Interviewer: The target is an excisionase from Bacillota, with this sequence: MAKSIEDLSTKFLLTFEESSIYFGIGKNKLRNMANYSNTPPDWVVHNGNKTLIKRVLLEKYLLNAETI

The starting nanobody is: QWQLVESGGGLVQAGGSLRLSCTASGFAGGPFLMGWYRQTAGNEREWVAFIFGSGVKYYADSVKGRFTISRDNAKNTVYLQMNSLKPEDTAVYYCATKTLSSSSSGRLGIYWGQGTPVTVSS

Designer: All structures and binding effects here are computed predictions, and none has been checked by experiment.

Interviewer: What happens with the binder substitutions G30->W, S54->W and L108->M?

Designer: Predicted binding is reduced, so the starting design remains the current lead. There, S54 hydrogen-bonds to the backbone of target Y22, L108 rests on target Y61 and L62, and G30 grazes target K29. The variant cannot be placed reliably, leaving the cause open.

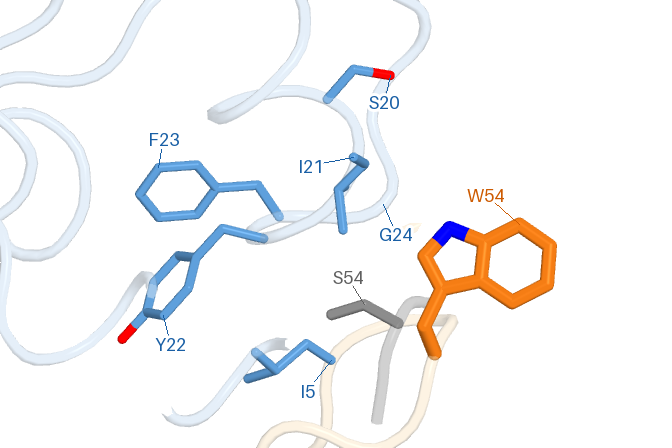
Binder S54->W near target Y22, F23 and G24, with the old side chain gray, the new one orange and target residues blue. Here and below, any dashes link polar atoms that lie close in one sampled model; the text goes by what most predictions agree on, which may be fewer bonds.

Interviewer: And F52->Y with R107->Y?

Designer: Predicted binding is greatly reduced. In the current lead, F52 lies against target F23 and L62, and R107 against target Y36. A hydroxyl might be unwelcome in the hydrophobic patch at F52, but there is no trustworthy pose to support that guess.

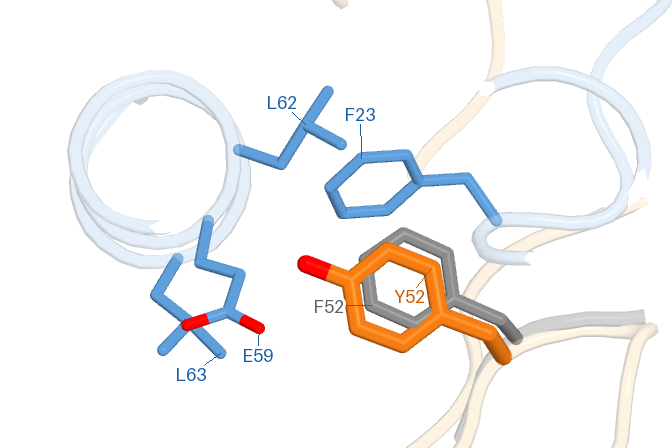
Binder F52->Y beside target F23, E59, L62 and L63.

Interviewer: What about G53->K and S104->D?

Designer: Predicted binding is improved, and both enter the current lead. S104 only brushes target N32, whereas D104, in a shifted pose, hydrogen-bonds along target K27, N28 and K29. Aspartate is good at accepting hydrogen bonds from backbone amides, which may help. K53 hardly reaches target G24, though its contribution cannot be separated out.

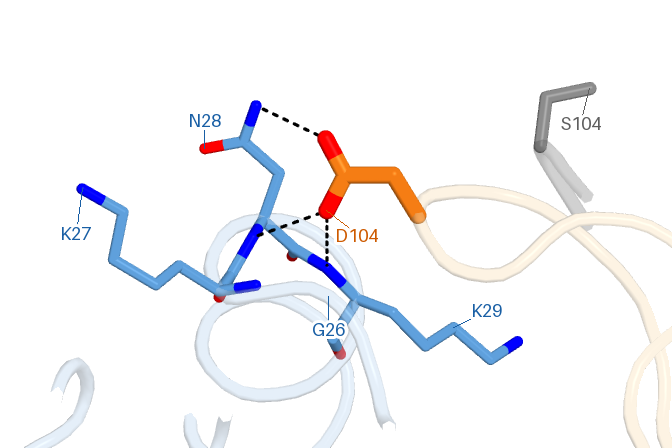
Binder S104->D by target G26, K27, N28 and K29, with the old binder overlaid on the new pose.

Interviewer: The next step combines Y58->R, L108->I and G109->D. How does it fare?

Designer: It improves predicted binding, and all three are kept. Y58 hydrogen-bonds to target E59; R58 makes a salt bridge there and a hydrogen bond to target Y22, perhaps outweighing the like charge of nearby target R55. L108, by now lying along target A65 to I68, gives way to an isoleucine against target Y61, L62 and A65. Binder position 109 has no lasting contact either way.

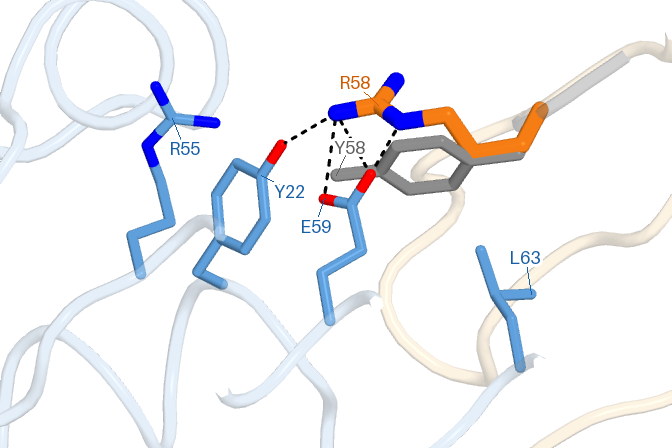
Binder Y58->R among target Y22, R55, E59 and L63, with the old binder overlaid on the new pose.

Interviewer: What do K98->V and D104->Q do?

Designer: They sharply reduce predicted binding. K98 hydrogen-bonds to the backbone of target L62 and L63, near a helix end where carbonyls suit a positive amine; valine's side chain cannot do this. D104, which now has a salt bridge to target K29 and a hydrogen bond to target N32, becomes a glutamine with only glancing contacts. Either loss could matter.

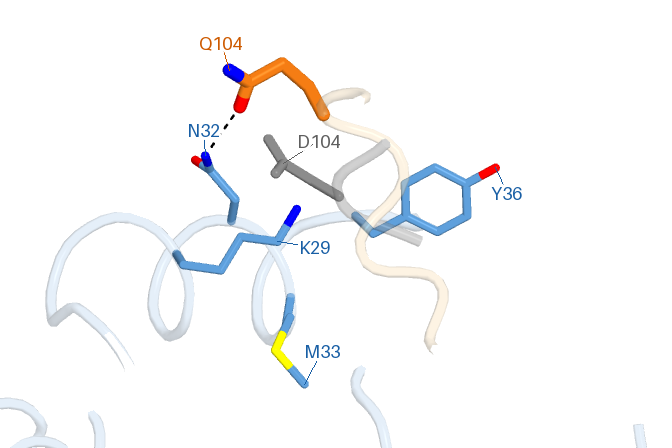
Binder D104->Q near target K29, N32, M33 and Y36.

Interviewer: Suppose the substitutions are F52->L and S105->P.

Designer: Predicted binding is much reduced. F52 spans target F23, E59, L62 and L63, while leucine reaches only F23, suggesting that the broad ring matters. P105 keeps serine's contact with target Y36 and adds target N32, but binder S101 loses its backbone hydrogen bond to target K29, possibly because proline constrains the loop.

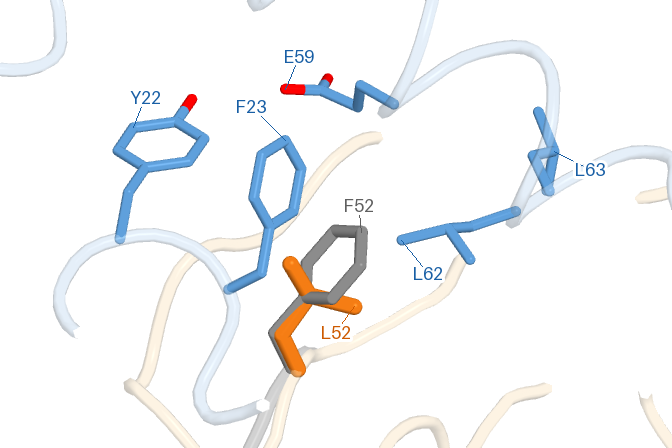
Binder F52->L with target Y22, F23, E59, L62 and L63.

Interviewer: How about S105->G with I110->V?

Designer: Predicted binding is essentially unchanged, and the current lead stays. G105 loosens the contact with target Y36, and V110 gives up the one with target E66. Several polar links to target K29 also disappear, while binder K53 settles against target G24. The contacts do not explain why those losses cost so little.

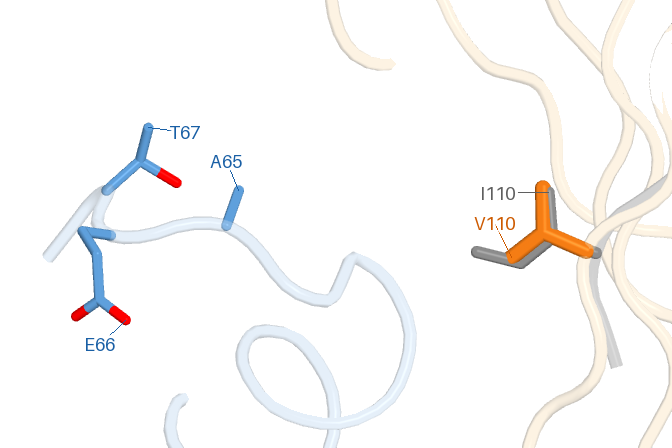
Binder I110->V beside target A65, E66 and T67.

Interviewer: And F32->W together with V56->W?

Designer: There is a large reduction in predicted binding. W32 keeps phenylalanine's partners, target I25 and L62. W56 retains target I5 and Y22, adding contact with target S9 and a hydrogen bond to Y22. However, binder F52 leaves target E59 and L62, and binder S54 leaves target F23. The bulky rings may push their neighbors out of place.

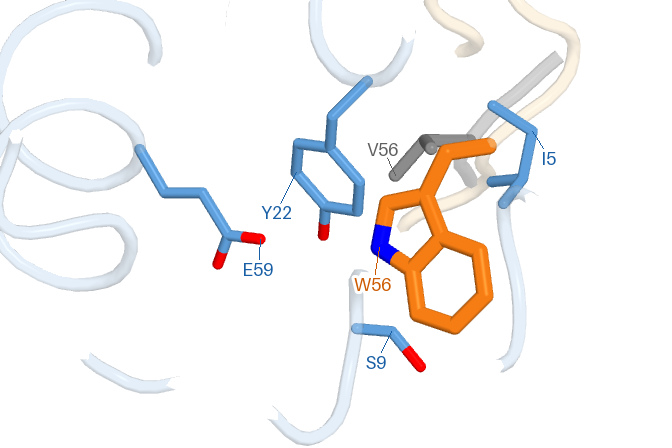
Binder V56->W near target I5, S9, Y22 and E59.

Interviewer: What if F52->L and S105->P come with I110->T?

Designer: Predicted binding is reduced. L52 again holds only target F23, P105 meets target N32 and Y36, and T110 merely skims target E66. Binder K98 loses its hydrogen bond to target L62 but gains packing there and on target L63, which might soften the loss compared with the pair alone.

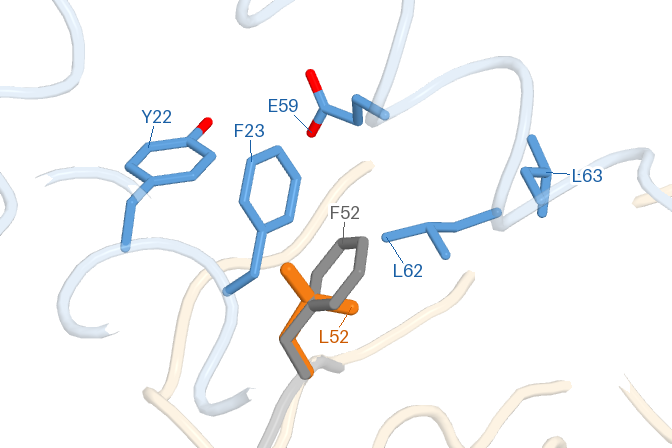
Binder F52->L amid target Y22, F23, E59, L62 and L63.

Interviewer: What comes of L33->F, V56->I and D104->G?

Designer: That step reduces predicted binding. F33 still contacts target L63, and I56 still contacts target I5 and Y22, so the extra bulk finds no new partners. Glycine removes D104's salt bridge to target K29 and hydrogen bond to target N32. That is a plausible cause, although binder R58 loses packing too.

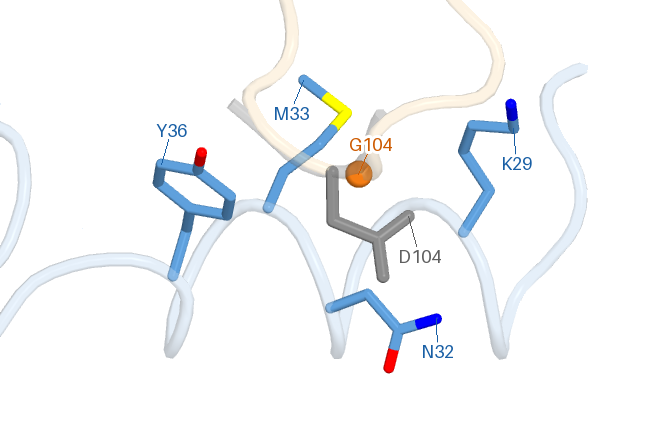
Binder D104->G by target K29, N32, M33 and Y36.

Interviewer: And F50->H with D104->N?

Designer: Predicted binding is improved, and both join the current lead. H50 sits against target L63, which F50 only grazes at this stage. N104 hydrogen-bonds to target K29 in place of the salt bridge and stays against target N32 and Y36. A negative charge therefore seems dispensable here, though either substitution could supply the gain.

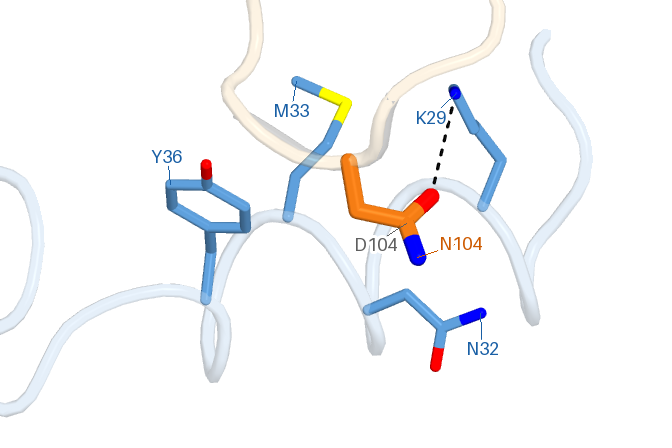
Binder D104->N alongside target K29, N32, M33 and Y36.

Interviewer: How do K98->F and S105->F fare?

Designer: Predicted binding is strongly reduced. F98 touches target L63 and A65 but cannot replace lysine's hydrogen bonds to the target backbone. F105 adds target N32 to its contact with Y36, while binder S101 and S103 lose their bonds to target K29. The added packing apparently fails to repay the polar losses.

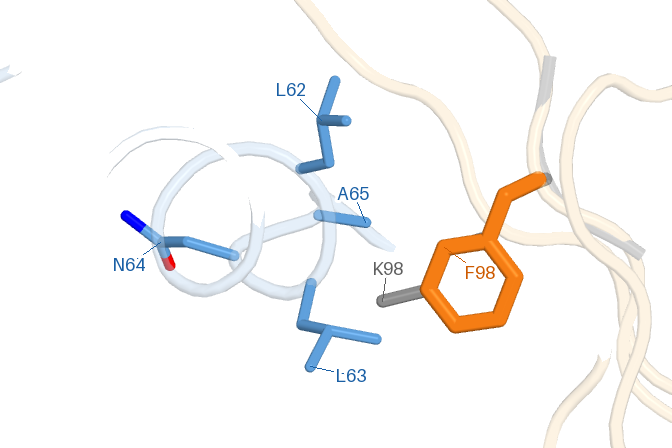
Binder K98->F next to target L62, L63, N64 and A65.

Interviewer: What about F32->Y and G106->Y?

Designer: The pair reduces predicted binding. Y32 gains a hydrogen bond to the backbone of target L62 just as binder K98 loses its own, hinting at competition. Y106 trades glycine's backbone hydrogen bond to target Y61 for contacts with target K29, N32 and M33, and binder S103 and N104 lose their bonds to that lysine.

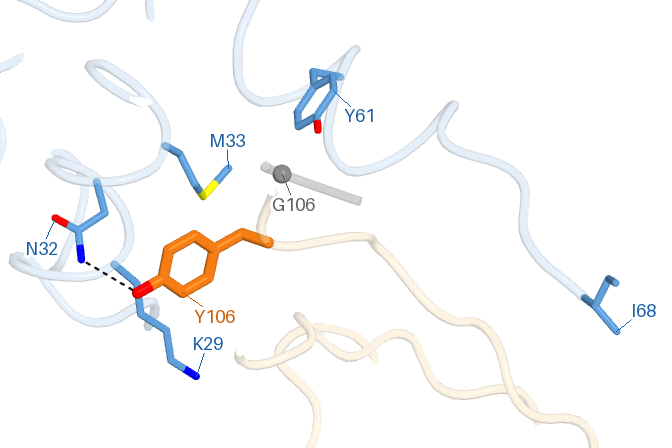
Binder G106->Y among target K29, N32, M33, Y61 and I68.

Interviewer: Take K98->S, G106->F and I108->Y. What is the result?

Designer: Predicted binding is greatly reduced. The original residues all engage target Y61 to L63: K98 and G106 through hydrogen bonds, I108 through packing. Serine may be too short and the rings too large, but the variant has no dependable pose from which to judge.

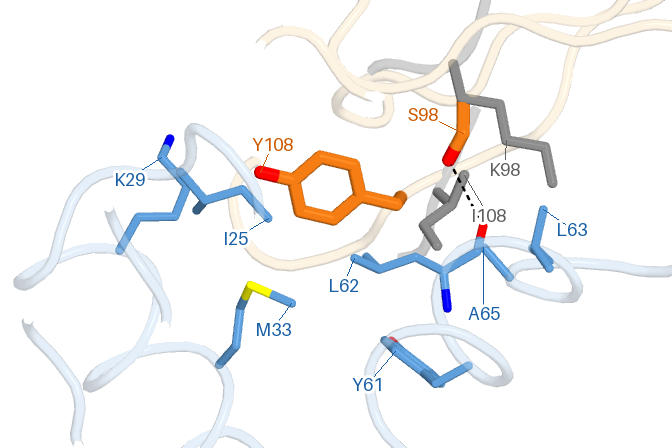
Binder I108->Y and K98->S with target residues including M33, Y61, L62 and L63.

Interviewer: And F32->V paired with G106->L?

Designer: They reduce predicted binding by a wide margin. V32 keeps target I25 but loses target L62, and binder L33 and F52 both come off target L63. L106 preserves the backbone bond to target Y61 and adds packing on target M33 and Y36. The thinner cover over target L62 and L63 may be the greater influence.

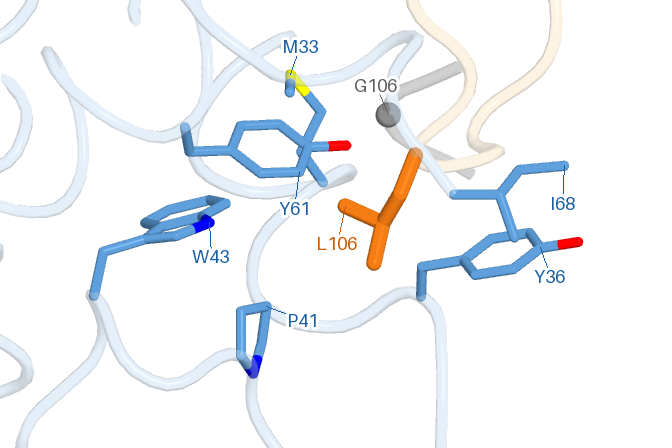
Binder G106->L near target M33, Y36, P41, W43, Y61 and I68.

Interviewer: What if F32->V comes with S105->P instead?

Designer: Again, predicted binding is sharply reduced. The same contacts with target L62 and L63 vanish, which casts suspicion on valine without isolating it. P105 adds contact with target N32, but binder S103 loses its backbone bond to target K29.

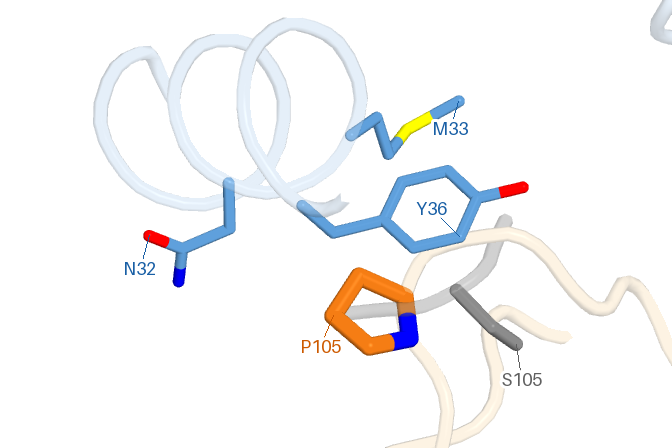
Binder S105->P beside target N32, M33 and Y36.

Interviewer: How does the step with F32->Y, N104->D and G106->K turn out?

Designer: Predicted binding is reduced. Y32 once more bonds to the backbone of target L62 while binder K98 lets go of it. K106 keeps the bond to target Y61 and reaches target Y36. D104 loses asparagine's hold on target K29, N32 and Y36, so aspartate's usefulness seems to depend on its surroundings.

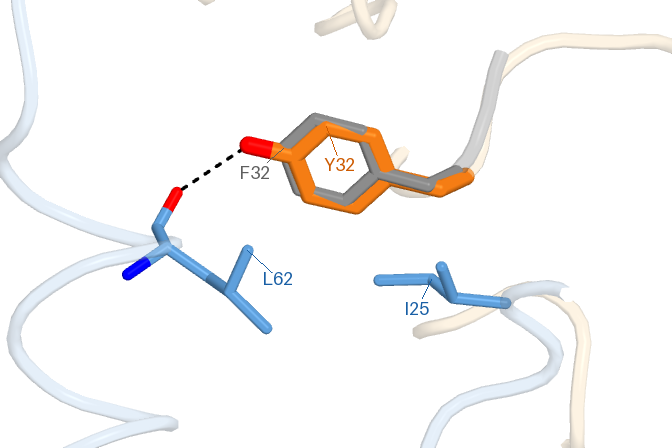
Binder F32->Y with target I25 and L62.

Interviewer: What happens with S54->L and R107->K?

Designer: This reduces predicted binding. S54 hydrogen-bonds to the backbone of target Y22 and nestles against Y22 and F23. Leucine lacks the hydroxyl and meets target I21 and G24 instead. Binder position 107 scarcely reaches target Y61 with either side chain, making the loss of serine the likelier cause.

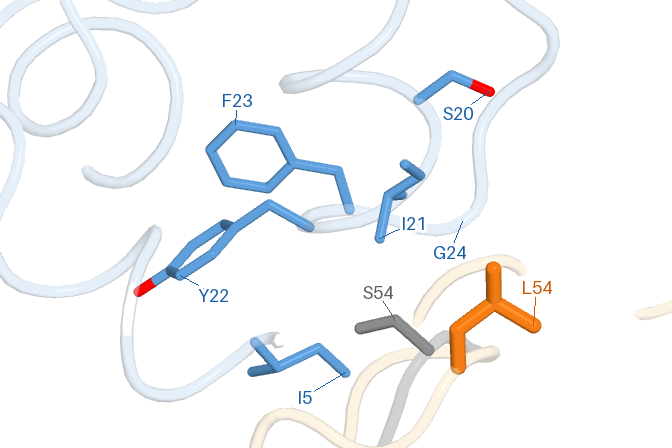
Binder S54->L near target I21, Y22, F23 and G24.

Interviewer: And L100->Y with D109->H?

Designer: Predicted binding is much reduced. Y100 has the same partners as leucine, target I25, K29 and M33, and H109 gains a hydrogen bond to target T67 where aspartate has no stable contact. Yet binder S101 and S103 lose their bonds to target K29, and binder F52 leaves target L63. Either substitution might be displacing the CDR3 loop.

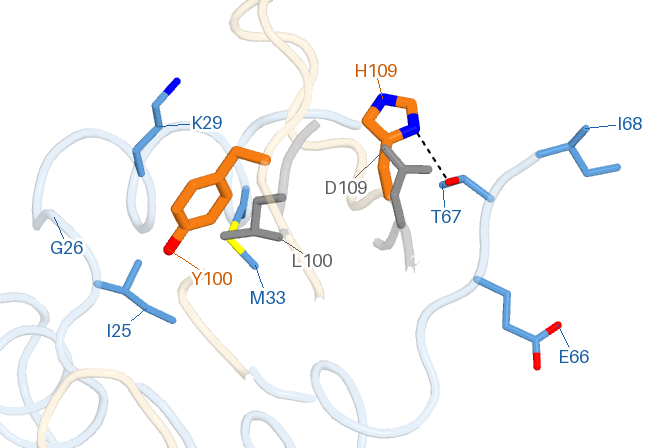
Binder L100->Y and D109->H with target residues including I25, K29, M33 and T67.

Interviewer: Which design is best overall?

Designer: The one carrying F50->H, G53->K, Y58->R, S104->N (by way of aspartate), L108->I and G109->D. Its predicted binding is greatly improved over the start, with moderate confidence in the modeled interface.

Its sequence is: QWQLVESGGGLVQAGGSLRLSCTASGFAGGPFLMGWYRQTAGNEREWVAHIFKSGVKRYADSVKGRFTISRDNAKNTVYLQMNSLKPEDTAVYYCATKTLSSSNSGRIDIYWGQGTPVTVSS

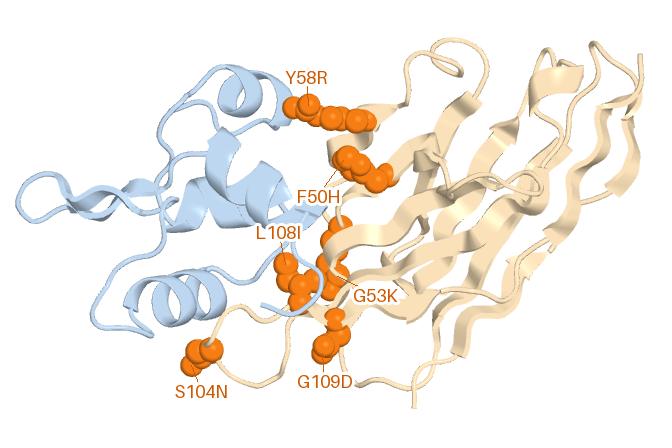
The whole final complex, with the target pale blue, the binder pale orange and side chains that differ from the start as orange spheres.

Interviewer: So what does this target want from a binder?

Designer: The predictions favor well-fitted hydrophobic cover over target F23, I25, L62 and L63, supplied by phenylalanines at binder positions 32 and 52 and leucine at 33. Medium-sized aliphatic residues extend it: V56 on target I5 and Y22, L100 on target I25 and M33, and I108 on target Y61 and L62. Binder H50 adds contact with target L63, and binder K53 with target G24.

Around that, they favor specific polar partners: lysine at binder 98 for the backbone of target L62 and L63, serine at 54 for the backbone of target Y22, and arginine at 58 for target E59. Near target K29, they favor a short asparagine or aspartate at binder 104, in a loop that keeps glycine at 106 and offers backbone hydrogen bonds.

They argue against shrinking binder F32 or F52, replacing K98, putting proline at 105, or adding large rings at 56, 100 and 106. Because the substitutions all come in groups, each preference is an inference. The recurring pattern is that new contacts often accompany reduced predicted binding when established ones are lost nearby.